Tuning a nanobody against an IS110 family transposase

We begin with a nanobody of 122 residues, modelled with its binding loops resting against part of an IS110 family transposase from Paenibacillus. Every structure and every verdict on binding here is computed, and none is measured.

The target sequence is MQPVVGIDVAKGISVIQAFIDRNEPYGRMKNLQHGEKGFEQLGELLETLKQASGVEPVVVLEATGHYHRSLTEYLKRSGWTHYIV

The starting nanobody is EVQLQASGGGFVQPGGSLRLSCAASGARFEYYAMGWFRQAPGKEREFVSAIGGGPSGTHYYADSVKGRFTISRDNSKNTVYLQMNSLRAEDTATYYCAWGPNTRSVEEVDYWGQGTQVTVSS

We number each chain sequentially, without an antibody numbering scheme. In the nanobody's CDR1, Arg28 forms a salt bridge with target Glu24. Beside it, Tyr31 leans on target Ile20 and Ala52 and makes a backbone hydrogen bond to target Tyr26. The binder's Tyr32 lies against that same tyrosine and hydrogen-bonds to the target backbone at Pro25 and Gly27.

In CDR3, Pro101 rests on target Tyr26 and Gly27, while Glu108 sits near a like charge, target Glu44. The binder's Asp110 forms salt bridges with target Lys30 and the target's own Arg28, whose backbone it also hydrogen-bonds. Each candidate is built from, and compared with, the best design so far, which we call the parent.

1. After two CDR1 replacements, arginine 28 to tyrosine and tyrosine 31 to serine, the binder is predicted to hold the target far more loosely than the parent does. The model cannot place this candidate reliably, so we have no new contacts to read. Tyrosine lacks the charge that paired with target Glu24, and serine offers little surface to target Ile20 and Ala52. Either change could be responsible, and we keep neither.

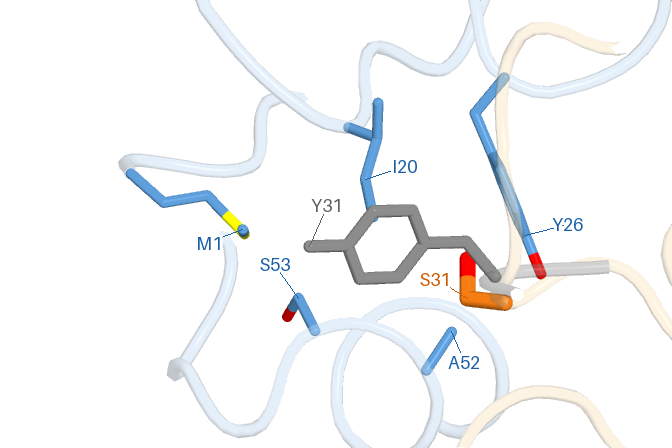
Tyrosine 31 to serine, with the variant laid onto the parent's pose near target Ile20, Tyr26 and Ala52, the old side chain in gray, the new one in orange and target residues in blue. Throughout, dashed lines are the polar contacts of just the one model drawn; the description keeps to bonds found in a majority of the models.

2. For this binder, tyrosine 31 to histidine on its own is expected to hinder binding. Again there is no dependable structure. Histidine keeps a ring, but a smaller, more polar one, which may sit less well beside target Ile20 and Ala52. Having an aromatic ring here seems not to be enough, and the parent stays.

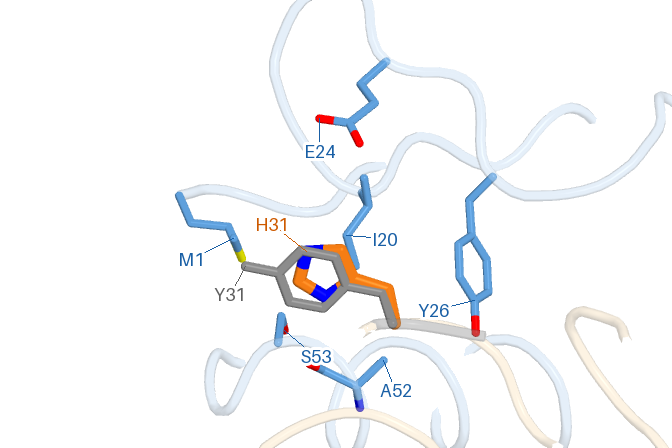
Tyrosine 31 to histidine, shown with target Ile20, Glu24, Tyr26 and Ala52.

3. With glycine 53 to proline, in CDR2, we get a stronger predicted hit than the parent. Glycine only grazes target Gln51 and Ala52, whereas proline settles against Thr48 and Ala52 on that helix. Its compact ring adds nonpolar surface and restricts the backbone, which may steady the loop. Elsewhere, the binder's Pro101 reaches target Leu45, Asn102 hydrogen-bonds to target Glu44, and Glu108 gains a backbone hydrogen bond to target Lys30, although Tyr32 loses its bond to target Pro25. This candidate becomes the parent.

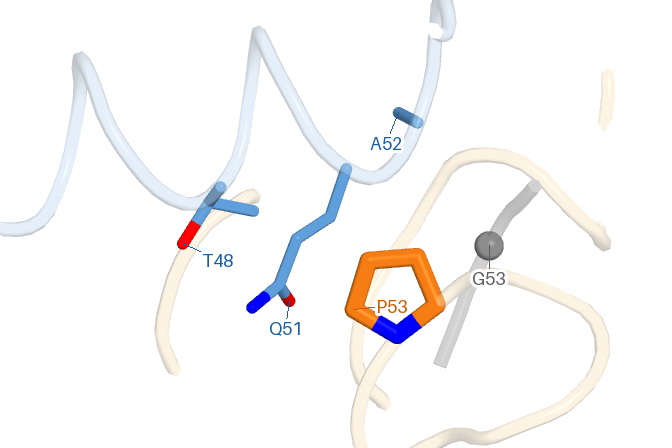
Glycine 53 to proline, shown with target Thr48, Gln51 and Ala52.

4. Carrying asparagine 102 to threonine, in CDR3, the modelled complex appears more stable than the parent. Asparagine hydrogen-bonds to target Glu44, and threonine simply nestles against it. A short, branched side chain may fit the helix surface better, and a hydrogen bond that competes with water can be worth little. We carry Thr102 forward along with Pro53.

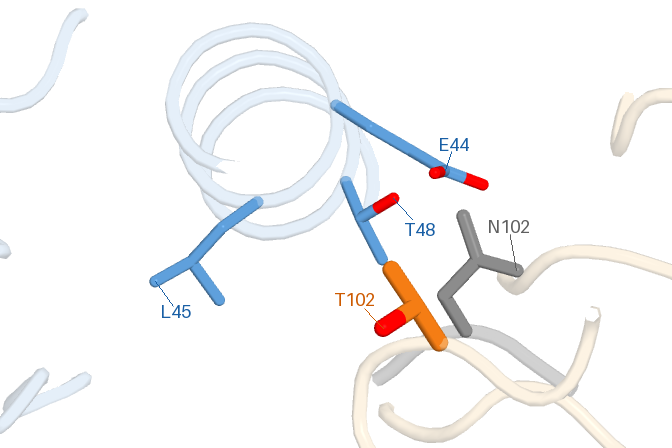
Asparagine 102 to threonine, shown with target Glu44, Leu45 and Thr48.

5. According to the model, tyrosine 32 to arginine probably lowers affinity sharply. In the parent, this CDR1 residue lies against target Tyr26, and with arginine no convincing arrangement of the complex emerges. A flexible, charged chain is plausibly a poor substitute for a flat ring on that surface. The parent keeps its tyrosine.

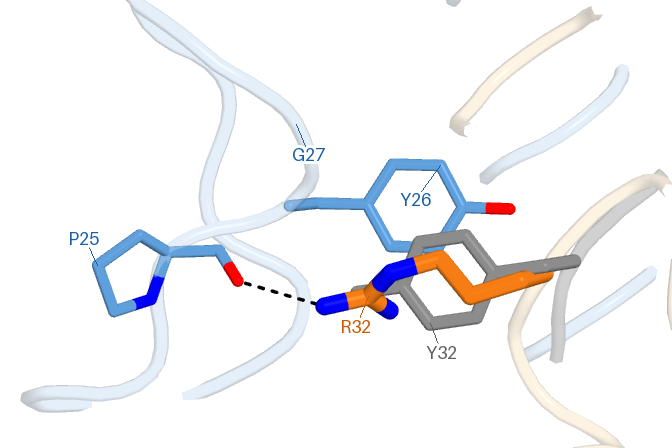
Tyrosine 32 to arginine, shown with target Pro25, Tyr26 and Gly27.

6. Introducing tyrosine 32 to aspartate should, by the prediction, make binding much weaker. The placement is once more too uncertain to interpret. Aspartate is short and costly to strip of water, making it an unlikely partner for target Tyr26. Since both charges fare badly, the likelier problem is losing the tyrosine's fit, whichever charge replaces it. We set this one aside.

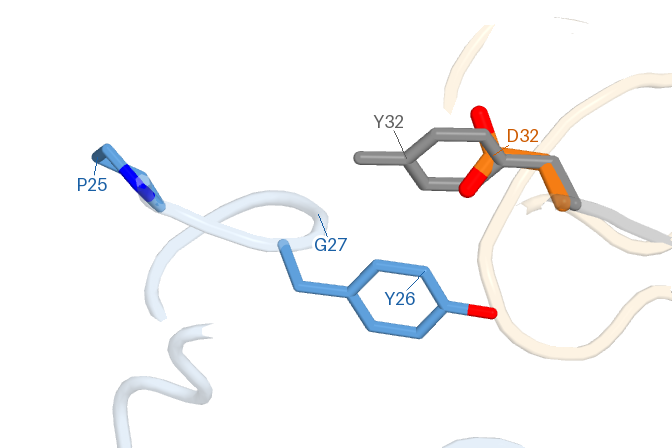
Tyrosine 32 to aspartate, shown with target Pro25, Tyr26 and Gly27.

7. After proline 53 to phenylalanine, the binder's computed grip is far looser than the parent's. Yet phenylalanine keeps the contacts with target Thr48 and Ala52 and adds Gln51, so the contacts alone do not explain the drop. Perhaps the loop needs proline's constraint, or the larger ring crowds the helix. Touching more of the target is no guarantee of a better design, and Pro53 stays.

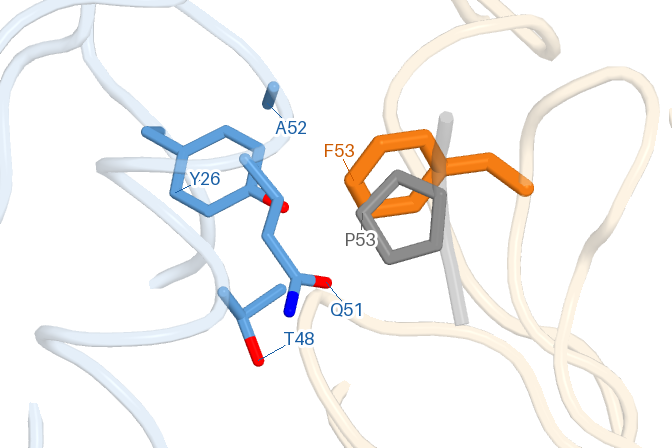
Proline 53 to phenylalanine, shown with target Tyr26, Thr48, Gln51 and Ala52.

8. Together, tyrosine 32 to arginine and arginine 104 to lysine are predicted to hinder binding severely. In the parent, Tyr32 contacts target Tyr26, and Arg104, in CDR3, forms a salt bridge with target Glu44. The candidate gives no trustworthy structure. Lysine preserves the charge, and Arg32 alone already causes a large predicted loss, so we learn little about position 104. Neither replacement is kept.

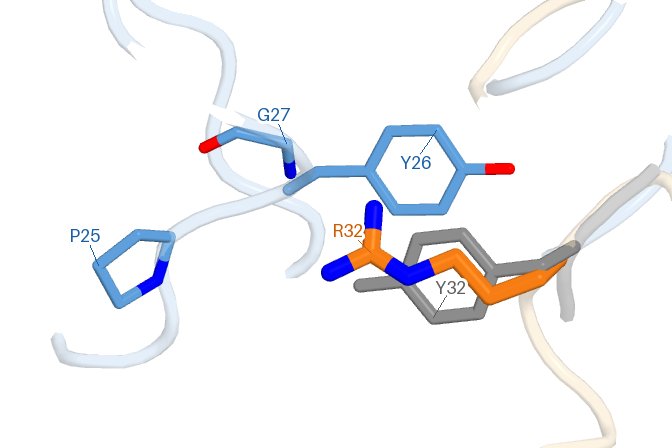
Tyrosine 32 to arginine in this double replacement, shown with target Pro25, Tyr26 and Gly27.

9. A binder with tyrosine 32 to tryptophan and threonine 102 to arginine comes out as a far weaker predicted hit than the parent. Both side chains grow, at positions that fit against target Tyr26 and Glu44 respectively, and the model cannot settle on how the partners meet. Tryptophan stays aromatic and arginine could pair with glutamate, but either might be too bulky. We cannot separate their effects, and the parent is unchanged.

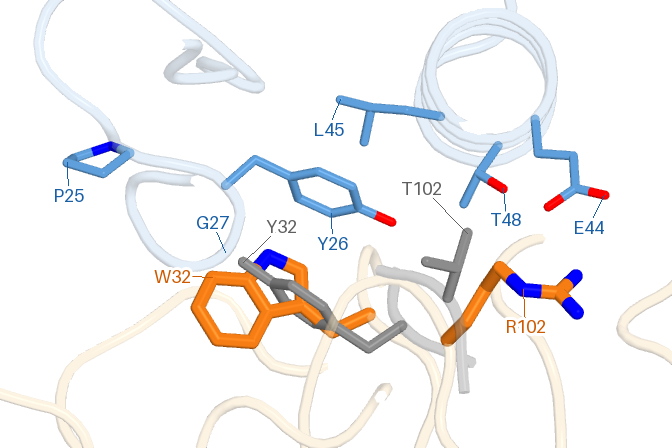
Tyrosine 32 to tryptophan and threonine 102 to arginine, shown with target Pro25, Tyr26, Gly27, Glu44, Leu45 and Thr48.

10. With proline 101 to alanine, the computed complex looks less stable than the parent. Proline spans Tyr26 and Gly27 in the target's loop and Leu45 in its helix, while alanine reaches only Tyr26. The binder's Arg104 gains some close contact with target Glu44, apparently too little to compensate. The ring probably matters for filling the space between loop and helix, so we retain it.

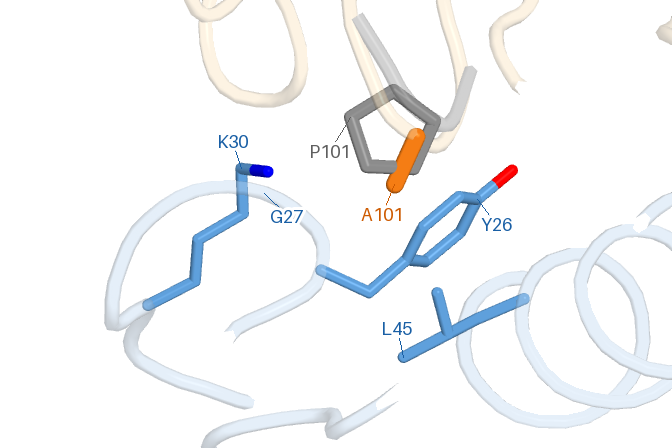
Proline 101 to alanine, shown with target Tyr26, Gly27, Lys30 and Leu45.

11. In the model, proline 53 to glycine combined with glutamate 108 to arginine probably reduces affinity. Arg108 turns a repulsion from target Glu44 into a salt bridge and leans on target Gln41, but the backbone hydrogen bond to target Lys30 goes. Gly53 loses target Thr48 and only brushes Ala52. Added contacts from the binder's Arg28, Tyr31 and Thr102 do not rescue the candidate. Candidate 3 suggests that losing proline is costly, so the charge reversal itself remains unjudged. We keep the parent.

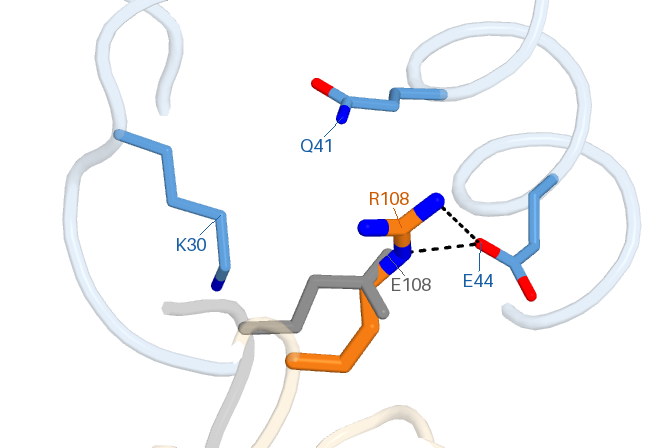
Glutamate 108 to arginine, shown with target Lys30, Gln41 and Glu44.

12. Introducing tyrosine 31 to asparagine is expected to leave binding about the same. Like tyrosine in this parent, asparagine touches target Ile20 and makes the backbone hydrogen bond to target Tyr26. A large ring therefore seems dispensable here. Why histidine fares worse is unclear, though it is tested on an earlier parent. With no clear gain, Tyr31 remains.

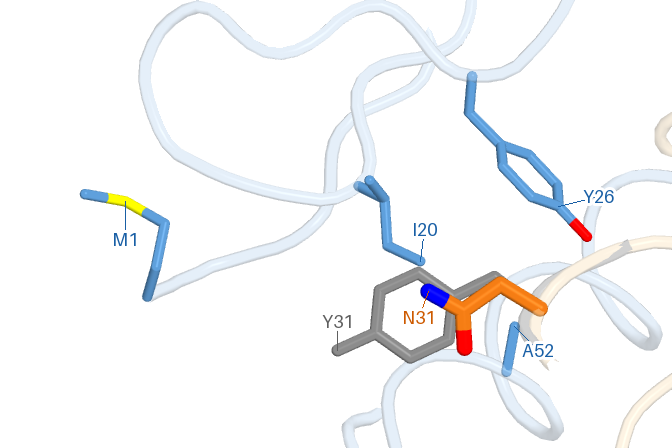
Tyrosine 31 to asparagine, shown with target Met1, Ile20, Tyr26 and Ala52.

13. After valine 109 to aspartate, in CDR3, the binder is predicted to hold on more loosely than the parent. Valine has no consistent target contact, and aspartate makes a salt bridge with target Lys30. The binder's Pro53, Pro101 and Thr102 also gain helix contacts, and Glu108 escapes target Glu44. However, Glu108 loses its backbone hydrogen bond to target Lys30, and Asp110 loses its bond to the backbone of target Arg28. The new charge pair may cost CDR3 a better alignment, and we leave it behind.

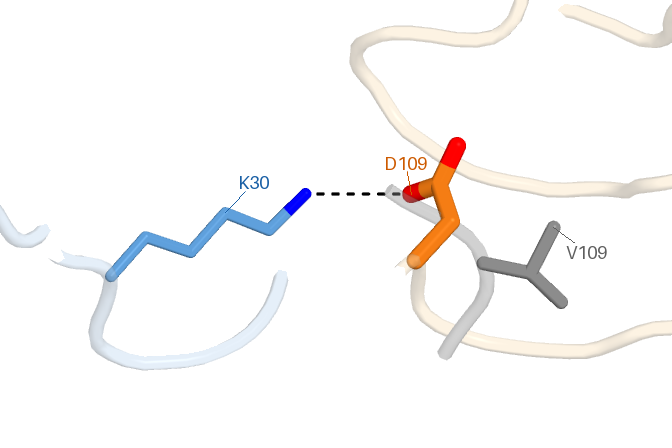
Valine 109 to aspartate, shown with target Lys30.

14. For this binder, glycine 52 to tyrosine together with glutamate 108 to aspartate is predicted to help binding greatly. The glycine, in CDR2, makes no lasting contact, whereas Tyr52 both lies against target Glu44 and hydrogen-bonds to it. The shorter Asp108 keeps the backbone hydrogen bond to target Lys30 without bringing its charge close to Glu44. So that glutamate gains a partner and loses an unfavorable neighbor, though we cannot say which matters more. Both replacements enter the new parent.

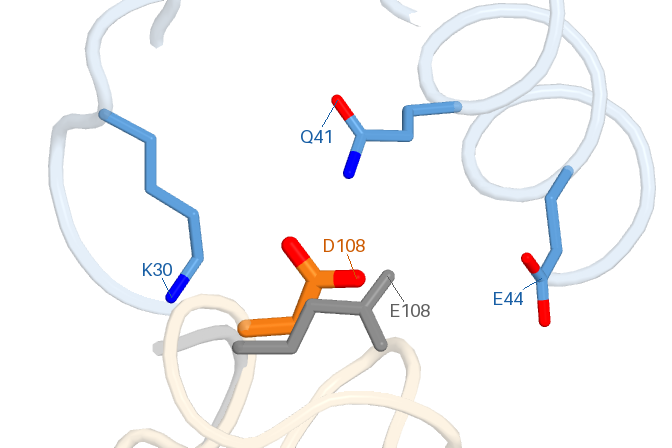
Glutamate 108 to aspartate, shown with target Lys30, Gln41 and Glu44.

15. With proline 53 to isoleucine, we have a much weaker predicted hit than the parent. Proline sits against target Thr48 and Ala52, while the isoleucine candidate cannot be positioned with any certainty. Glycine, phenylalanine and isoleucine all compare poorly with proline, which suggests that its compact shape and fixed backbone count for more than hydrophobicity alone. Pro53 is retained.

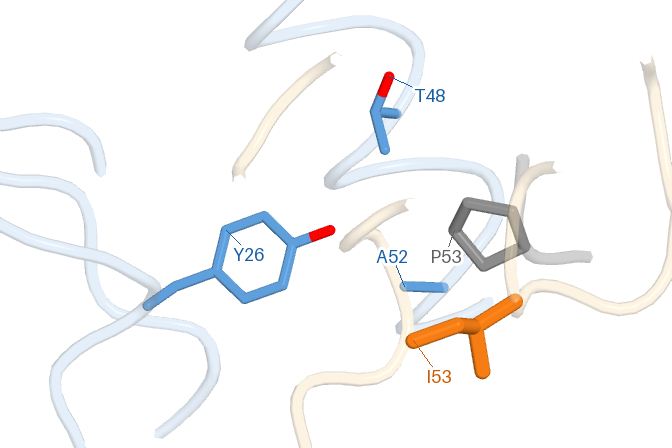
Proline 53 to isoleucine, with the variant laid onto the parent's pose near target Tyr26, Thr48 and Ala52.

16. Carrying arginine 28 to asparagine, the modelled complex appears about as stable as the parent. The binder's arginine lies along target Glu24 and forms a salt bridge with it, and asparagine offers a hydrogen bond instead. A neutral polar partner seems sufficient for this glutamate. Nothing is clearly gained, so the parent stands.

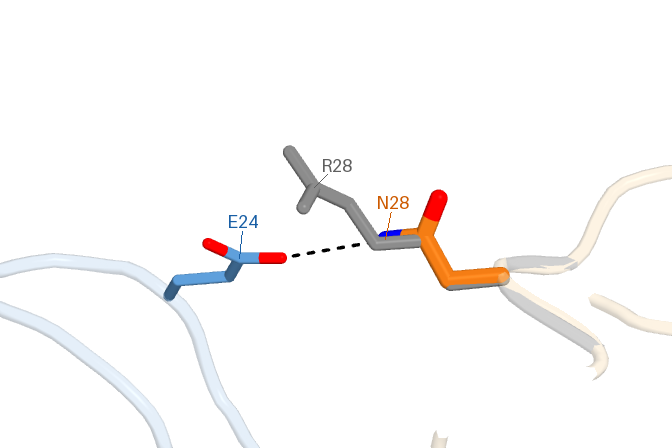
Arginine 28 to asparagine, shown with target Glu24.

The best design overall is candidate 14, which carries glycine 52 to tyrosine, glycine 53 to proline, asparagine 102 to threonine and glutamate 108 to aspartate. It is predicted to bind far better than the starting nanobody, and its interface is modelled with confidence.

Its sequence is EVQLQASGGGFVQPGGSLRLSCAASGARFEYYAMGWFRQAPGKEREFVSAIYPGPSGTHYYADSVKGRFTISRDNSKNTVYLQMNSLRAEDTATYYCAWGPTTRSVEDVDYWGQGTQVTVSS

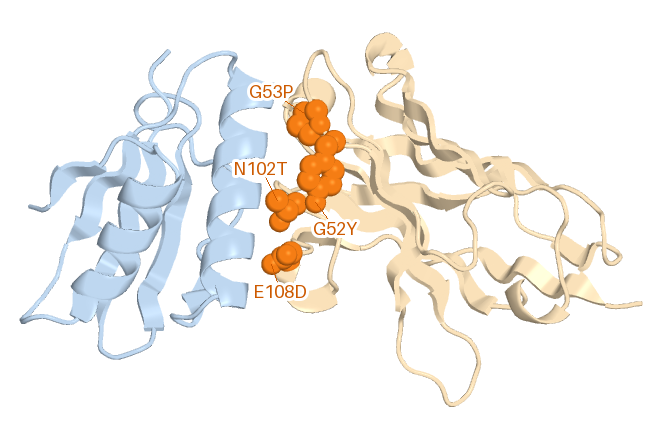
The whole final complex, with the target in pale blue, the binder in pale orange and the side chains that differ from the start as orange spheres.

So what does this target want? Around its Tyr26, the predictions favor two rings from the binder: Tyr32, and Pro101, which also reaches target Leu45. On its helix, they favor the compact Pro53 against Thr48 and Ala52. Around target Glu44, they favor Thr102 and the combination of Tyr52 with the shorter acid Asp108.

The favored design also holds target Arg28 and Lys30 through the binder's Asp108 and Asp110, using backbone hydrogen bonds and a salt bridge. Its Tyr111 rests against target Arg28, and its Glu107 hydrogen-bonds to target Gln41, although positions 107, 110 and 111 are untested. Binder positions 28 and 31 have some latitude, each accepting asparagine.

The predictions disfavor a charge at binder position 32, histidine at 31, a larger or more flexible residue at 53, and trimming Pro101 to alanine. They also caution against adding a salt bridge, as at 109, when it comes at the expense of hydrogen bonds that align CDR3 with the target.